# Mutating a minibinder against a bulb-type lectin domain protein

The target was the bulb-type lectin domain-containing protein from Parachlamydia sp.

Target sequence: MKKLAALMVLFVCAFTPLTHMNALIPRAVIDQTTGNGAAAWNFFDGTEFVIQASILKNGVWGTTTTISESLNTSMDPRVAINSNGNVAVIWQGNDPITGLTLLYGTTYNQSLATWASPAAITTTSENVLQDSYLVSISSADEVLVTYSATQILTSVNSIRAIFCPSYGTWAAPIALSP

Starting minibinder: MRRRDTVRVPRTPDDGEDDAKQLVIGFQAALLARLEDDGDGASIIEIIDFTLIGEDDDDLTFEVDYVAVR

All structures and binding outcomes described here were computed, and none was measured.

## The binder's loop and the end of its pairing strand

The first mutant, P13F, was predicted to be severely damaging compared with the starting design, which remained the reference. Binder Pro13 sat in a loop with no steady contact with the target, and with phenylalanine there the binder could not be placed with confidence. Proline may have helped shape the loop, but no lost contact explained the result.

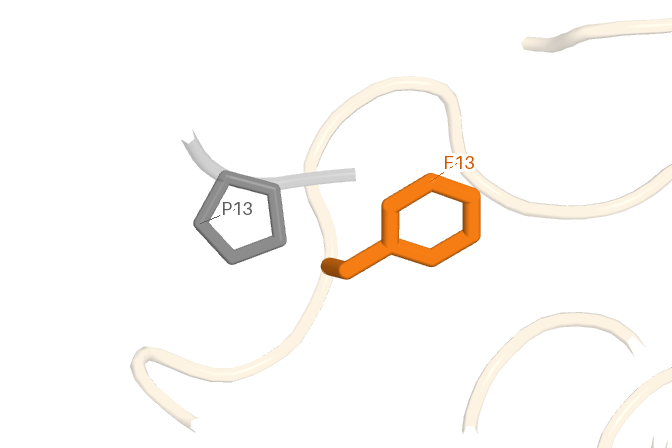
P13F laid onto the earlier design's pose, with the old side chain in gray, the new one in orange and no target residue (blue in these close-ups) near enough to be drawn. Only one of the repeated predictions is pictured each time, with dashes for its possible hydrogen bonds; some don't hold up in repeat predictions, and the text doesn't count them.

L52Y was computed to be favorable and became the new reference. Binder Leu52, on the strand that paired with the target, had made no lasting contact, whereas the longer tyrosine just grazed target Ala14. Elsewhere, binder Val24 stopped packing against target Ala28. The ring's extra reach may have helped, although so light a touch hardly accounted for the gain. Tyr52 was carried forward.

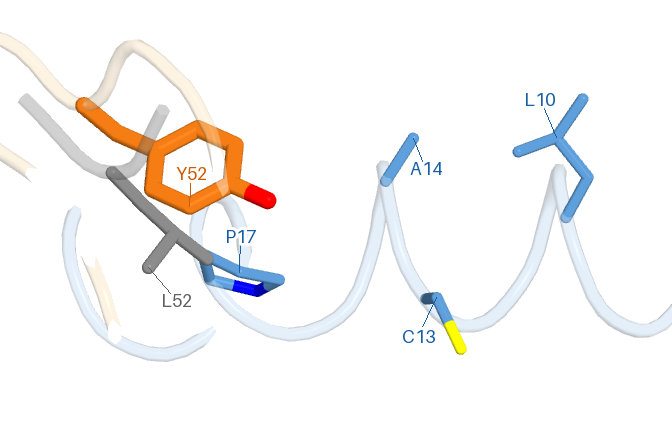
L52Y with target Leu10, Cys13, Ala14 and Pro17.

On this background, G16Q was predicted to be highly damaging and was dropped. Binder Gly16 was a loop residue with no steady partner on the target, and the glutamine mutant had no reliable binding position. Glycine can adopt backbone angles that strain other residues, so the loop may have needed that freedom on its way into the helix.

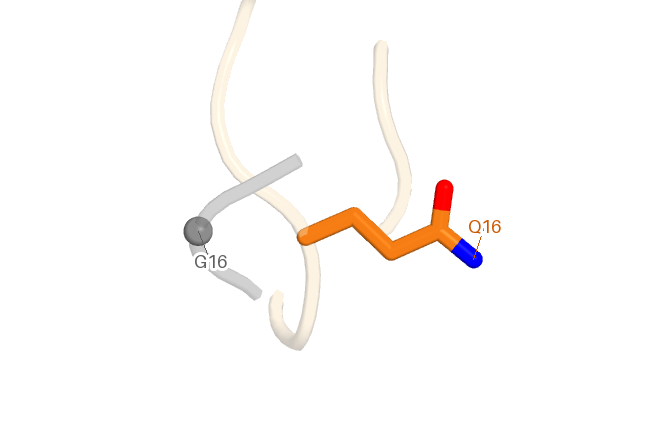
G16Q laid onto the earlier design's pose, with no target residue close enough to be drawn.

## The helix and strand facing the target's sheet

The triple mutant Q28A/L31T/S43D was computed to be strongly unfavorable. In the reference, Gln28 on the binder's helix lay against target Ile30 and hydrogen bonded to target Trp61. Binder Ser43 paired backbone to backbone with target Gln32, while binder Leu31 had no regular contact. The mutant gave no trustworthy complex. Alanine cannot supply glutamine's side-chain hydrogen bond, threonine suits a helix less well than leucine, and aspartate is a poor strand former, so any of the changes could have contributed.

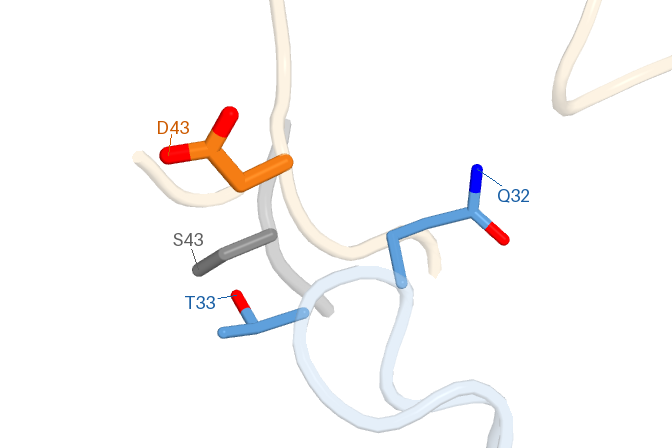
S43D laid onto the earlier design's pose, beside target Gln32 and Thr33.

A heavily damaging effect was also predicted for L32E/I44T/E46T. Binder Leu32, on the helix, had rested against target Gln32. On the binder's strand, Ile44 had packed against target Asp31, and Glu46 had brushed target Ala28 and Val29. The mutant's placement was too uncertain to read new contacts from. Replacing leucine and isoleucine with polar residues plausibly removed useful nonpolar surface, but the individual effects could not be separated.

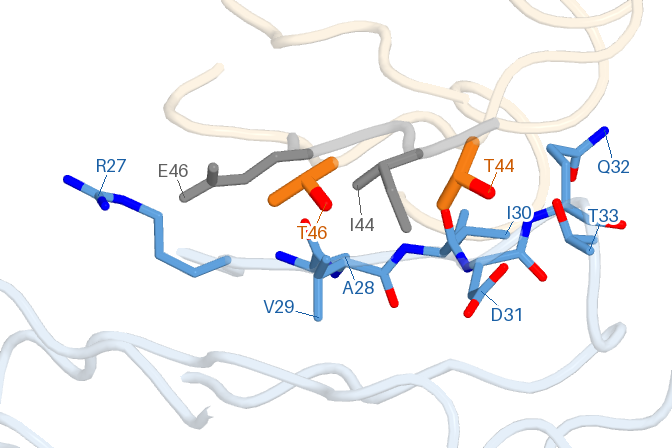
I44T and E46T laid onto the earlier design's pose, along the target stretch from Arg27 to Thr33.

I25L was computed to be very unfavorable, leaving the reference unchanged. Ile25 on the binder's helix had leaned on the ring of target Trp61, and with leucine no convincing bound arrangement emerged. The two residues are equal in size and similarly hydrophobic, but they branch at different carbons. This suggested that side-chain shape mattered here, either against the tryptophan or within the binder itself.

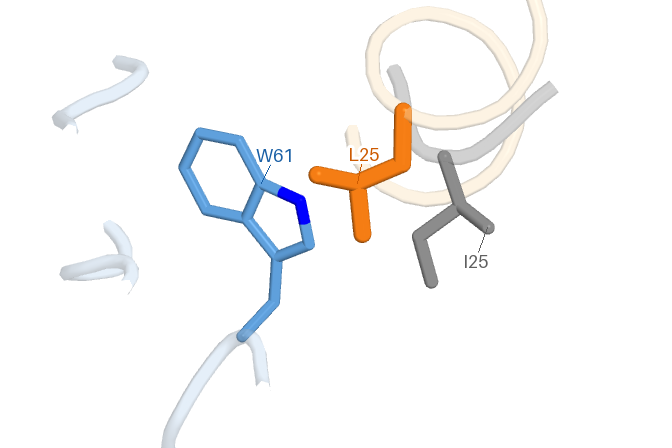
I25L laid onto the earlier design's pose, next to target Trp61.

Next came A20F/L32V/I48A, predicted to be severely damaging. Binder Ala20 had been tucked against target Leu24 and Trp41, binder Leu32 had met target Gln32, and the backbone of binder Ile48 had hydrogen bonded to target Arg27. The mutant could not be docked reliably. Phenylalanine may have been too large for the space alanine occupied, although the shorter side chains at positions 32 and 48 could have shared the blame.

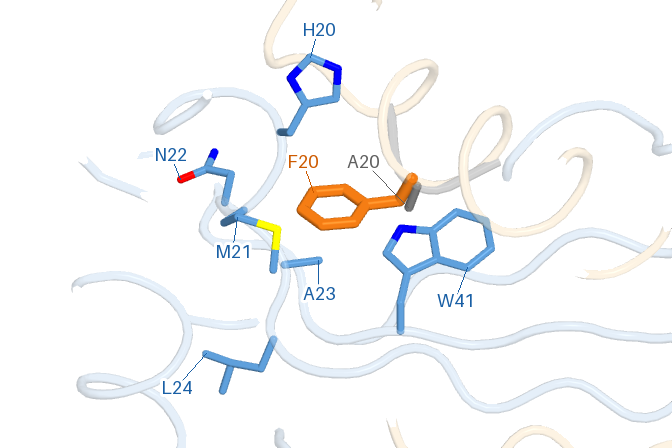
A20F with the target stretch from His20 to Leu24 and target Trp41.

For L32M/I47R/I48A, the computed result was again strongly unfavorable. Besides altering the binder residues that met target Gln32 and Arg27, this mutant replaced binder Ile47, which both paired with the backbone of target Ala28 and packed against that residue. No dependable complex was obtained. A long, charged arginine seemed a poor match for that nonpolar spot, particularly with target Arg27 nearby, but I47R was not tested alone.

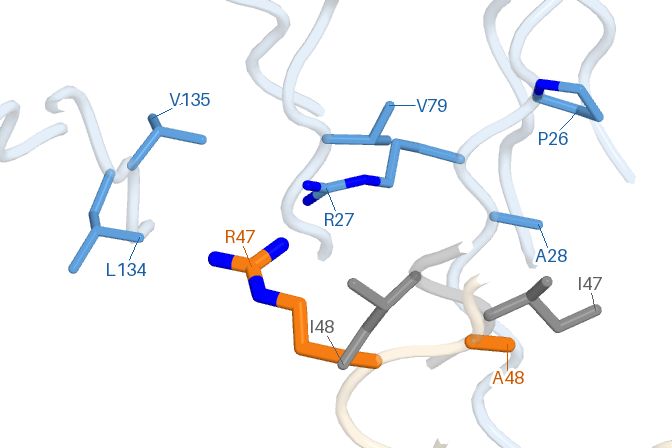
I47R and I48A laid onto the earlier design's pose, with target Pro26, Arg27, Ala28, Val79, Leu134 and Val135.

## Around the start of the helix

D19M/L23F/I44L was predicted to be very damaging. Early in the binder's helix, Asp19 had hydrogen bonded to target His20 and Leu23 had packed against target Met21, while binder Ile44 lay on target Asp31. The mutant's position on the target was left in doubt. Methionine cannot reproduce aspartate's hydrogen bonding, and phenylalanine needs more room than leucine. Both were possible causes, and a contribution from Leu44 could not be excluded.

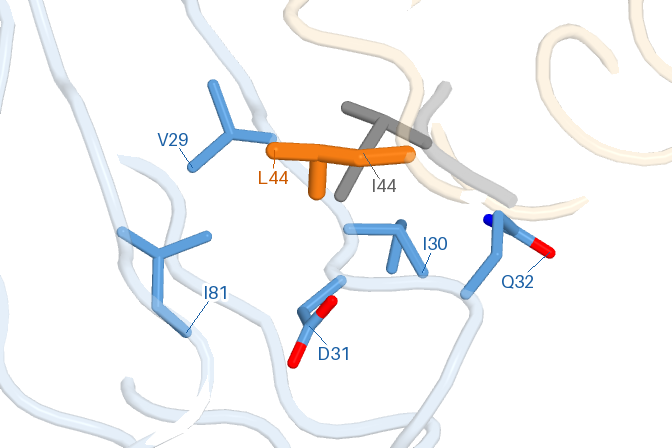
I44L among target Val29, Ile30, Asp31, Gln32 and Ile81.

Added to the L52Y reference, D14P was computed to be highly unfavorable. Binder Asp14 was a loop residue with no persistent target contact, and the proline version yielded no credible binding mode. Proline restricts the backbone and removes its amide hydrogen, but the contacts offered no explanation for so large a drop.

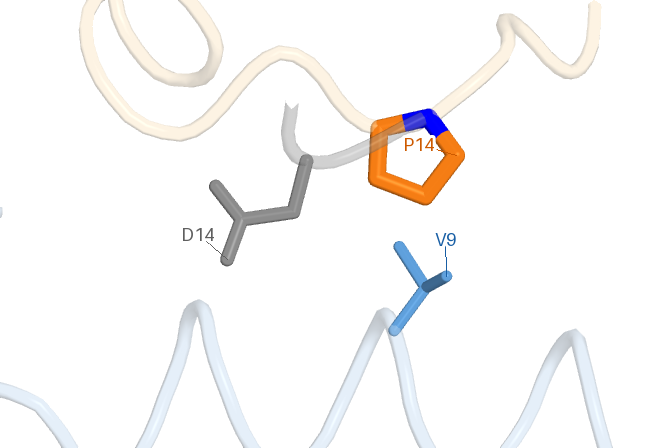
D14P with target Val9.

The prediction for L23W was severely damaging as well, and the reference stayed in place. Binder Leu23 had sat against target Met21, whereas the tryptophan mutant could not be positioned with any certainty. Both aromatic replacements at this position had now appeared in poorly rated mutants, this one without accompanying mutations. A reasonable inference was that the site had room for leucine but not for a large, rigid ring.

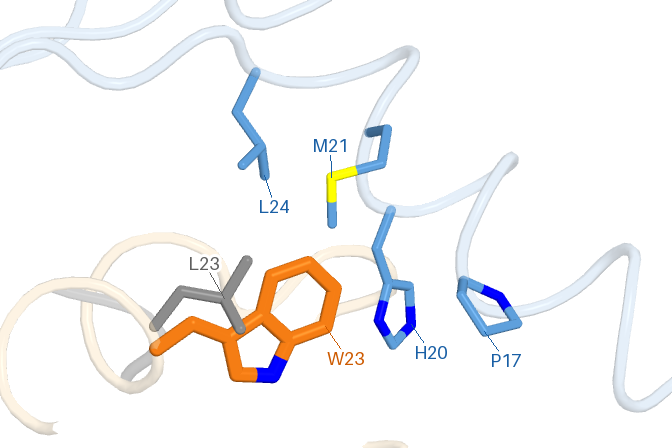
L23W laid onto the earlier design's pose, near target Pro17, His20, Met21 and Leu24.

## The patch from target Ile30 to Thr33, and the binder's loop

L32F/I48N/F62L was predicted to be strongly advantageous, and all three mutations joined L52Y in the new reference. Where binder Leu32 had packed only against target Gln32, Phe32 covered target Ile30 too. Binder Asn48 kept the hydrogen bond that Ile48 had made to target Arg27, as a backbone interaction allows. Binder Phe62 had skimmed target Met21, and Leu62 made no steady contact.

Other binder residues adjusted as well. Val24 regained its packing against target Ala28, Ser43 gained a hydrogen bond to target Thr33, and Ile45 moved its packing from target Gln32 to target Ile30. A fuller hydrophobic cluster around target Ile30 was a plausible source of the gain, though no single mutation could be credited.

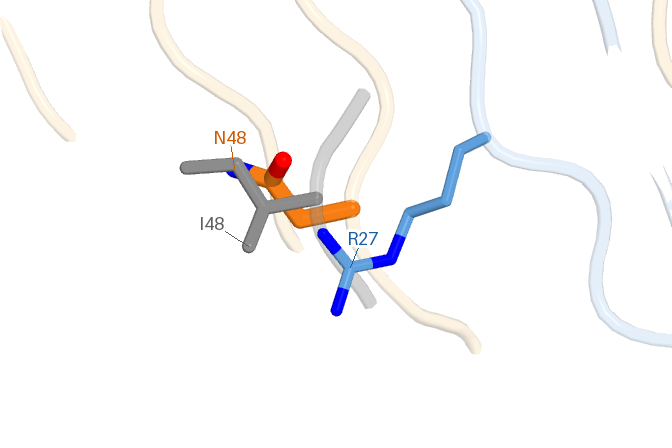
I48N beside target Arg27.

D14P was then made on this reference and was predicted to be tolerated, with no clear gain, so it was not kept. Neither Asp14 nor Pro14 of the binder touched the target steadily, although the binder's pose shifted. The same mutation had been highly unfavorable before. Perhaps the improved interface could absorb a loop change that the earlier one could not, a reminder that a mutation's effect depends on its background.

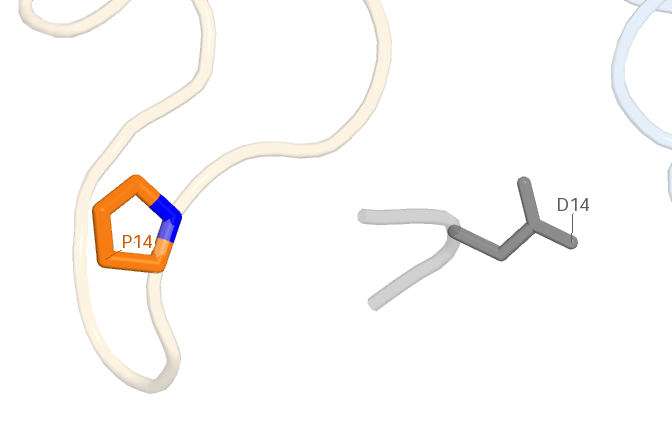
D14P with the old binder laid onto the new pose and no target residue close enough to be drawn.

Q28A/S43D/L60Y was computed to be strongly unfavorable. Binder Gln28 had packed against target Ile30 and hydrogen bonded to target Trp61, but Ala28 lost the bond and only grazed the isoleucine. Binder Asp43 retained the backbone pairing with target Gln32 while losing serine's hydrogen bond to target Thr33. Binder position 60 had no stable contact as leucine or tyrosine, and the overall pose moved.

Q28A and S43D had now fared badly together on two backgrounds. The lost interactions were a likely reason, possibly joined by repulsion between binder Asp43 and target Asp31, but neither mutation was isolated.

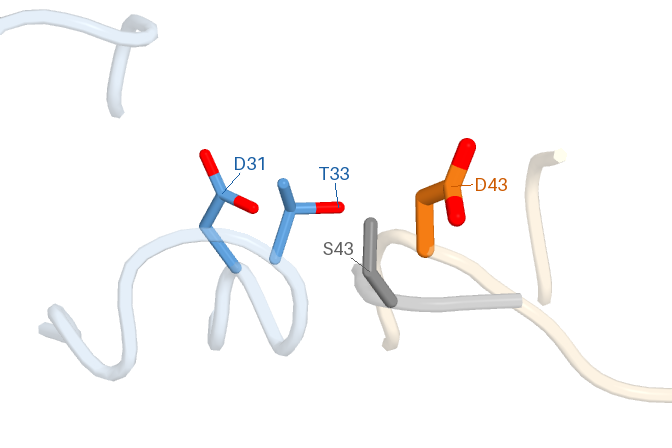
S43D with target Asp31 and Thr33.

## The rim of the interface and the helix face

R11K was predicted to be tolerated, leaving the design about level with the reference, and was not adopted. Neither arginine nor lysine at this binder loop position held a steady contact with the target. A swap that preserved the positive charge outside the main contact surface had little obvious means of changing the interface.

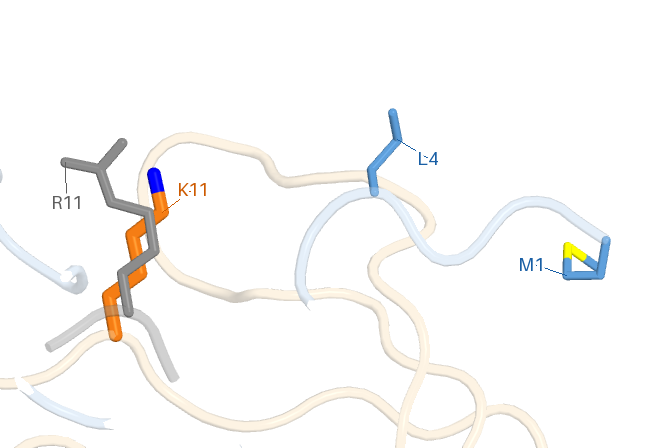
R11K with target Met1 and Leu4.

The computed effect of D14P/I44L/N48L was neutral, so the reference stood. Binder position 14 still had no regular partner, binder Leu44 packed against target Asp31 as isoleucine had, and binder Leu48 preserved the backbone hydrogen bond to target Arg27. Binder Leu60 picked up a contact with target Met21 without an overall benefit. On this background, position 48 appeared to accept either a polar or a nonpolar side chain, consistent with its contact running through the backbone.

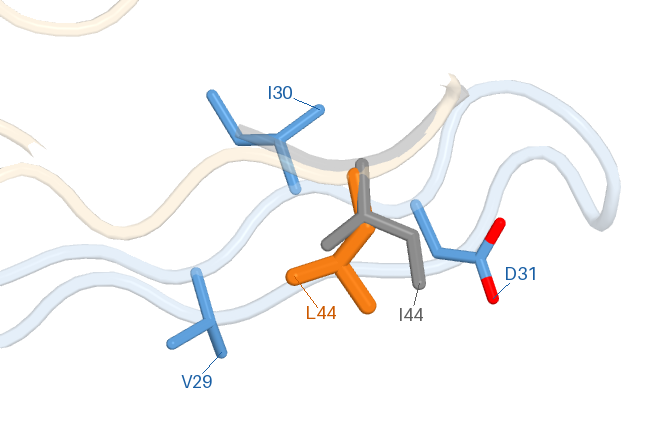
I44L with target Val29, Ile30 and Asp31.

A20I was computed to be unfavorable and was discarded. Binder Ala20 had rested on target Trp41. Isoleucine kept that contact and also reached target Pro26, but binder Val24, one helical turn away, lost its packing against target Ala28. The larger, branched residue may have propped the helix away from the surface, so that a new contact came at a neighbor's expense. This reading also fitted the earlier mutant containing A20F.

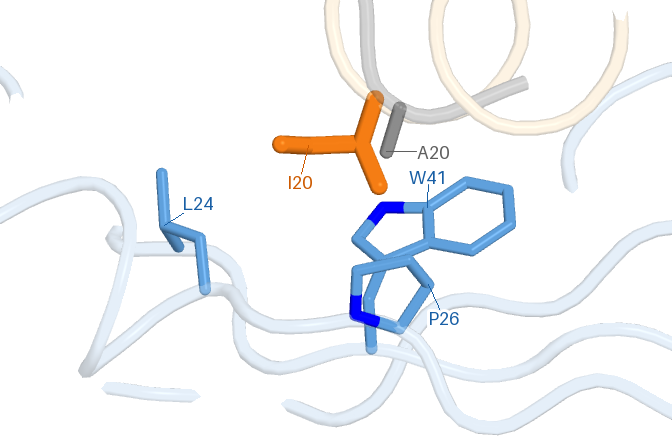
A20I among target Leu24, Pro26 and Trp41.

A33E was predicted to be tolerated but brought no improvement, and it was not carried forward. On the binder's helix, neither Ala33 nor Glu33 engaged the target consistently, though the pose shifted. Adjacent helical residues point in different directions, which probably let a charge sit next to binder Phe32 at little cost.

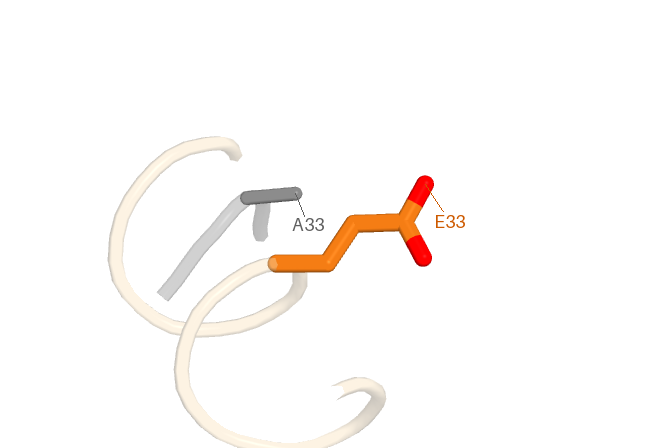
A33E, with no target residue close enough to be drawn.

## The interface as a whole

The best design was L32F/I48N/L52Y/F62L. Together these mutations were predicted to be strongly advantageous over the starting design, and the interface was modelled with confidence.

Final sequence: MRRRDTVRVPRTPDDGEDDAKQLVIGFQAALFARLEDDGDGASIIEINDFTYIGEDDDDLTLEVDYVAVR

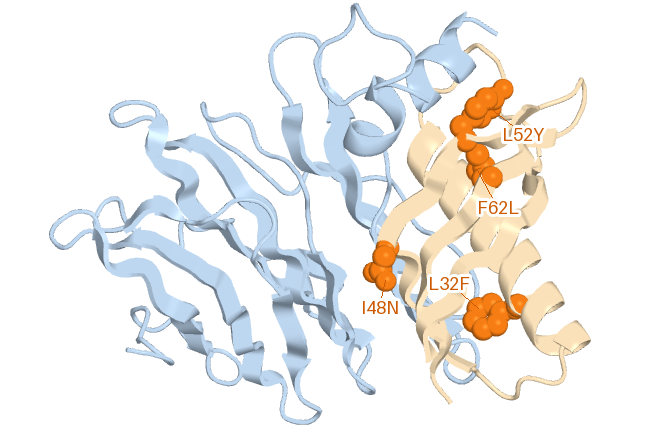
The whole final complex, with the target in pale blue, the binder in pale orange and the side chains that differ from the start as orange spheres.

The predictions favored a binder that paired a strand with the target and laid a helix alongside it. The backbones of binder Ser43, Ile45 and Ile47 bonded to those of target Gln32, Ile30 and Ala28, respectively. The favored strand had a small hydrogen-bonding residue at 43, isoleucine or leucine at 44, and isoleucines at 45 and 47, while 48 could be asparagine or leucine. Binder Phe50, which was never mutated, covered target Met21, Ile25 and Pro26. Tyrosine was preferred to leucine at binder position 52, for reasons the contacts left unclear.

On the helix, the predictions favored a small Ala20 against target Trp41, an Ile25 against target Trp61, and a Gln28 able to reach both target Ile30 and Trp61. Binder Phe32, over target Ile30 and Gln32, belonged to the most advantageous combination. Binder Lys21 and Val24 went untested, but lay against target Trp41 and the target's nonpolar surface around Pro26, Ala28, Ala39 and Trp61, respectively.

The binder changes to avoid, by these predictions, were extra bulk at 20 or 23, leucine at 25, and Q28A together with S43D. Combinations that put polar or charged residues at 32, 44 or 47 also fared badly. A lack of target contact did not make a position safe: R11K and A33E were tolerated, but the loop mutations P13F and G16Q were predicted to be highly damaging on the backgrounds where they were tried.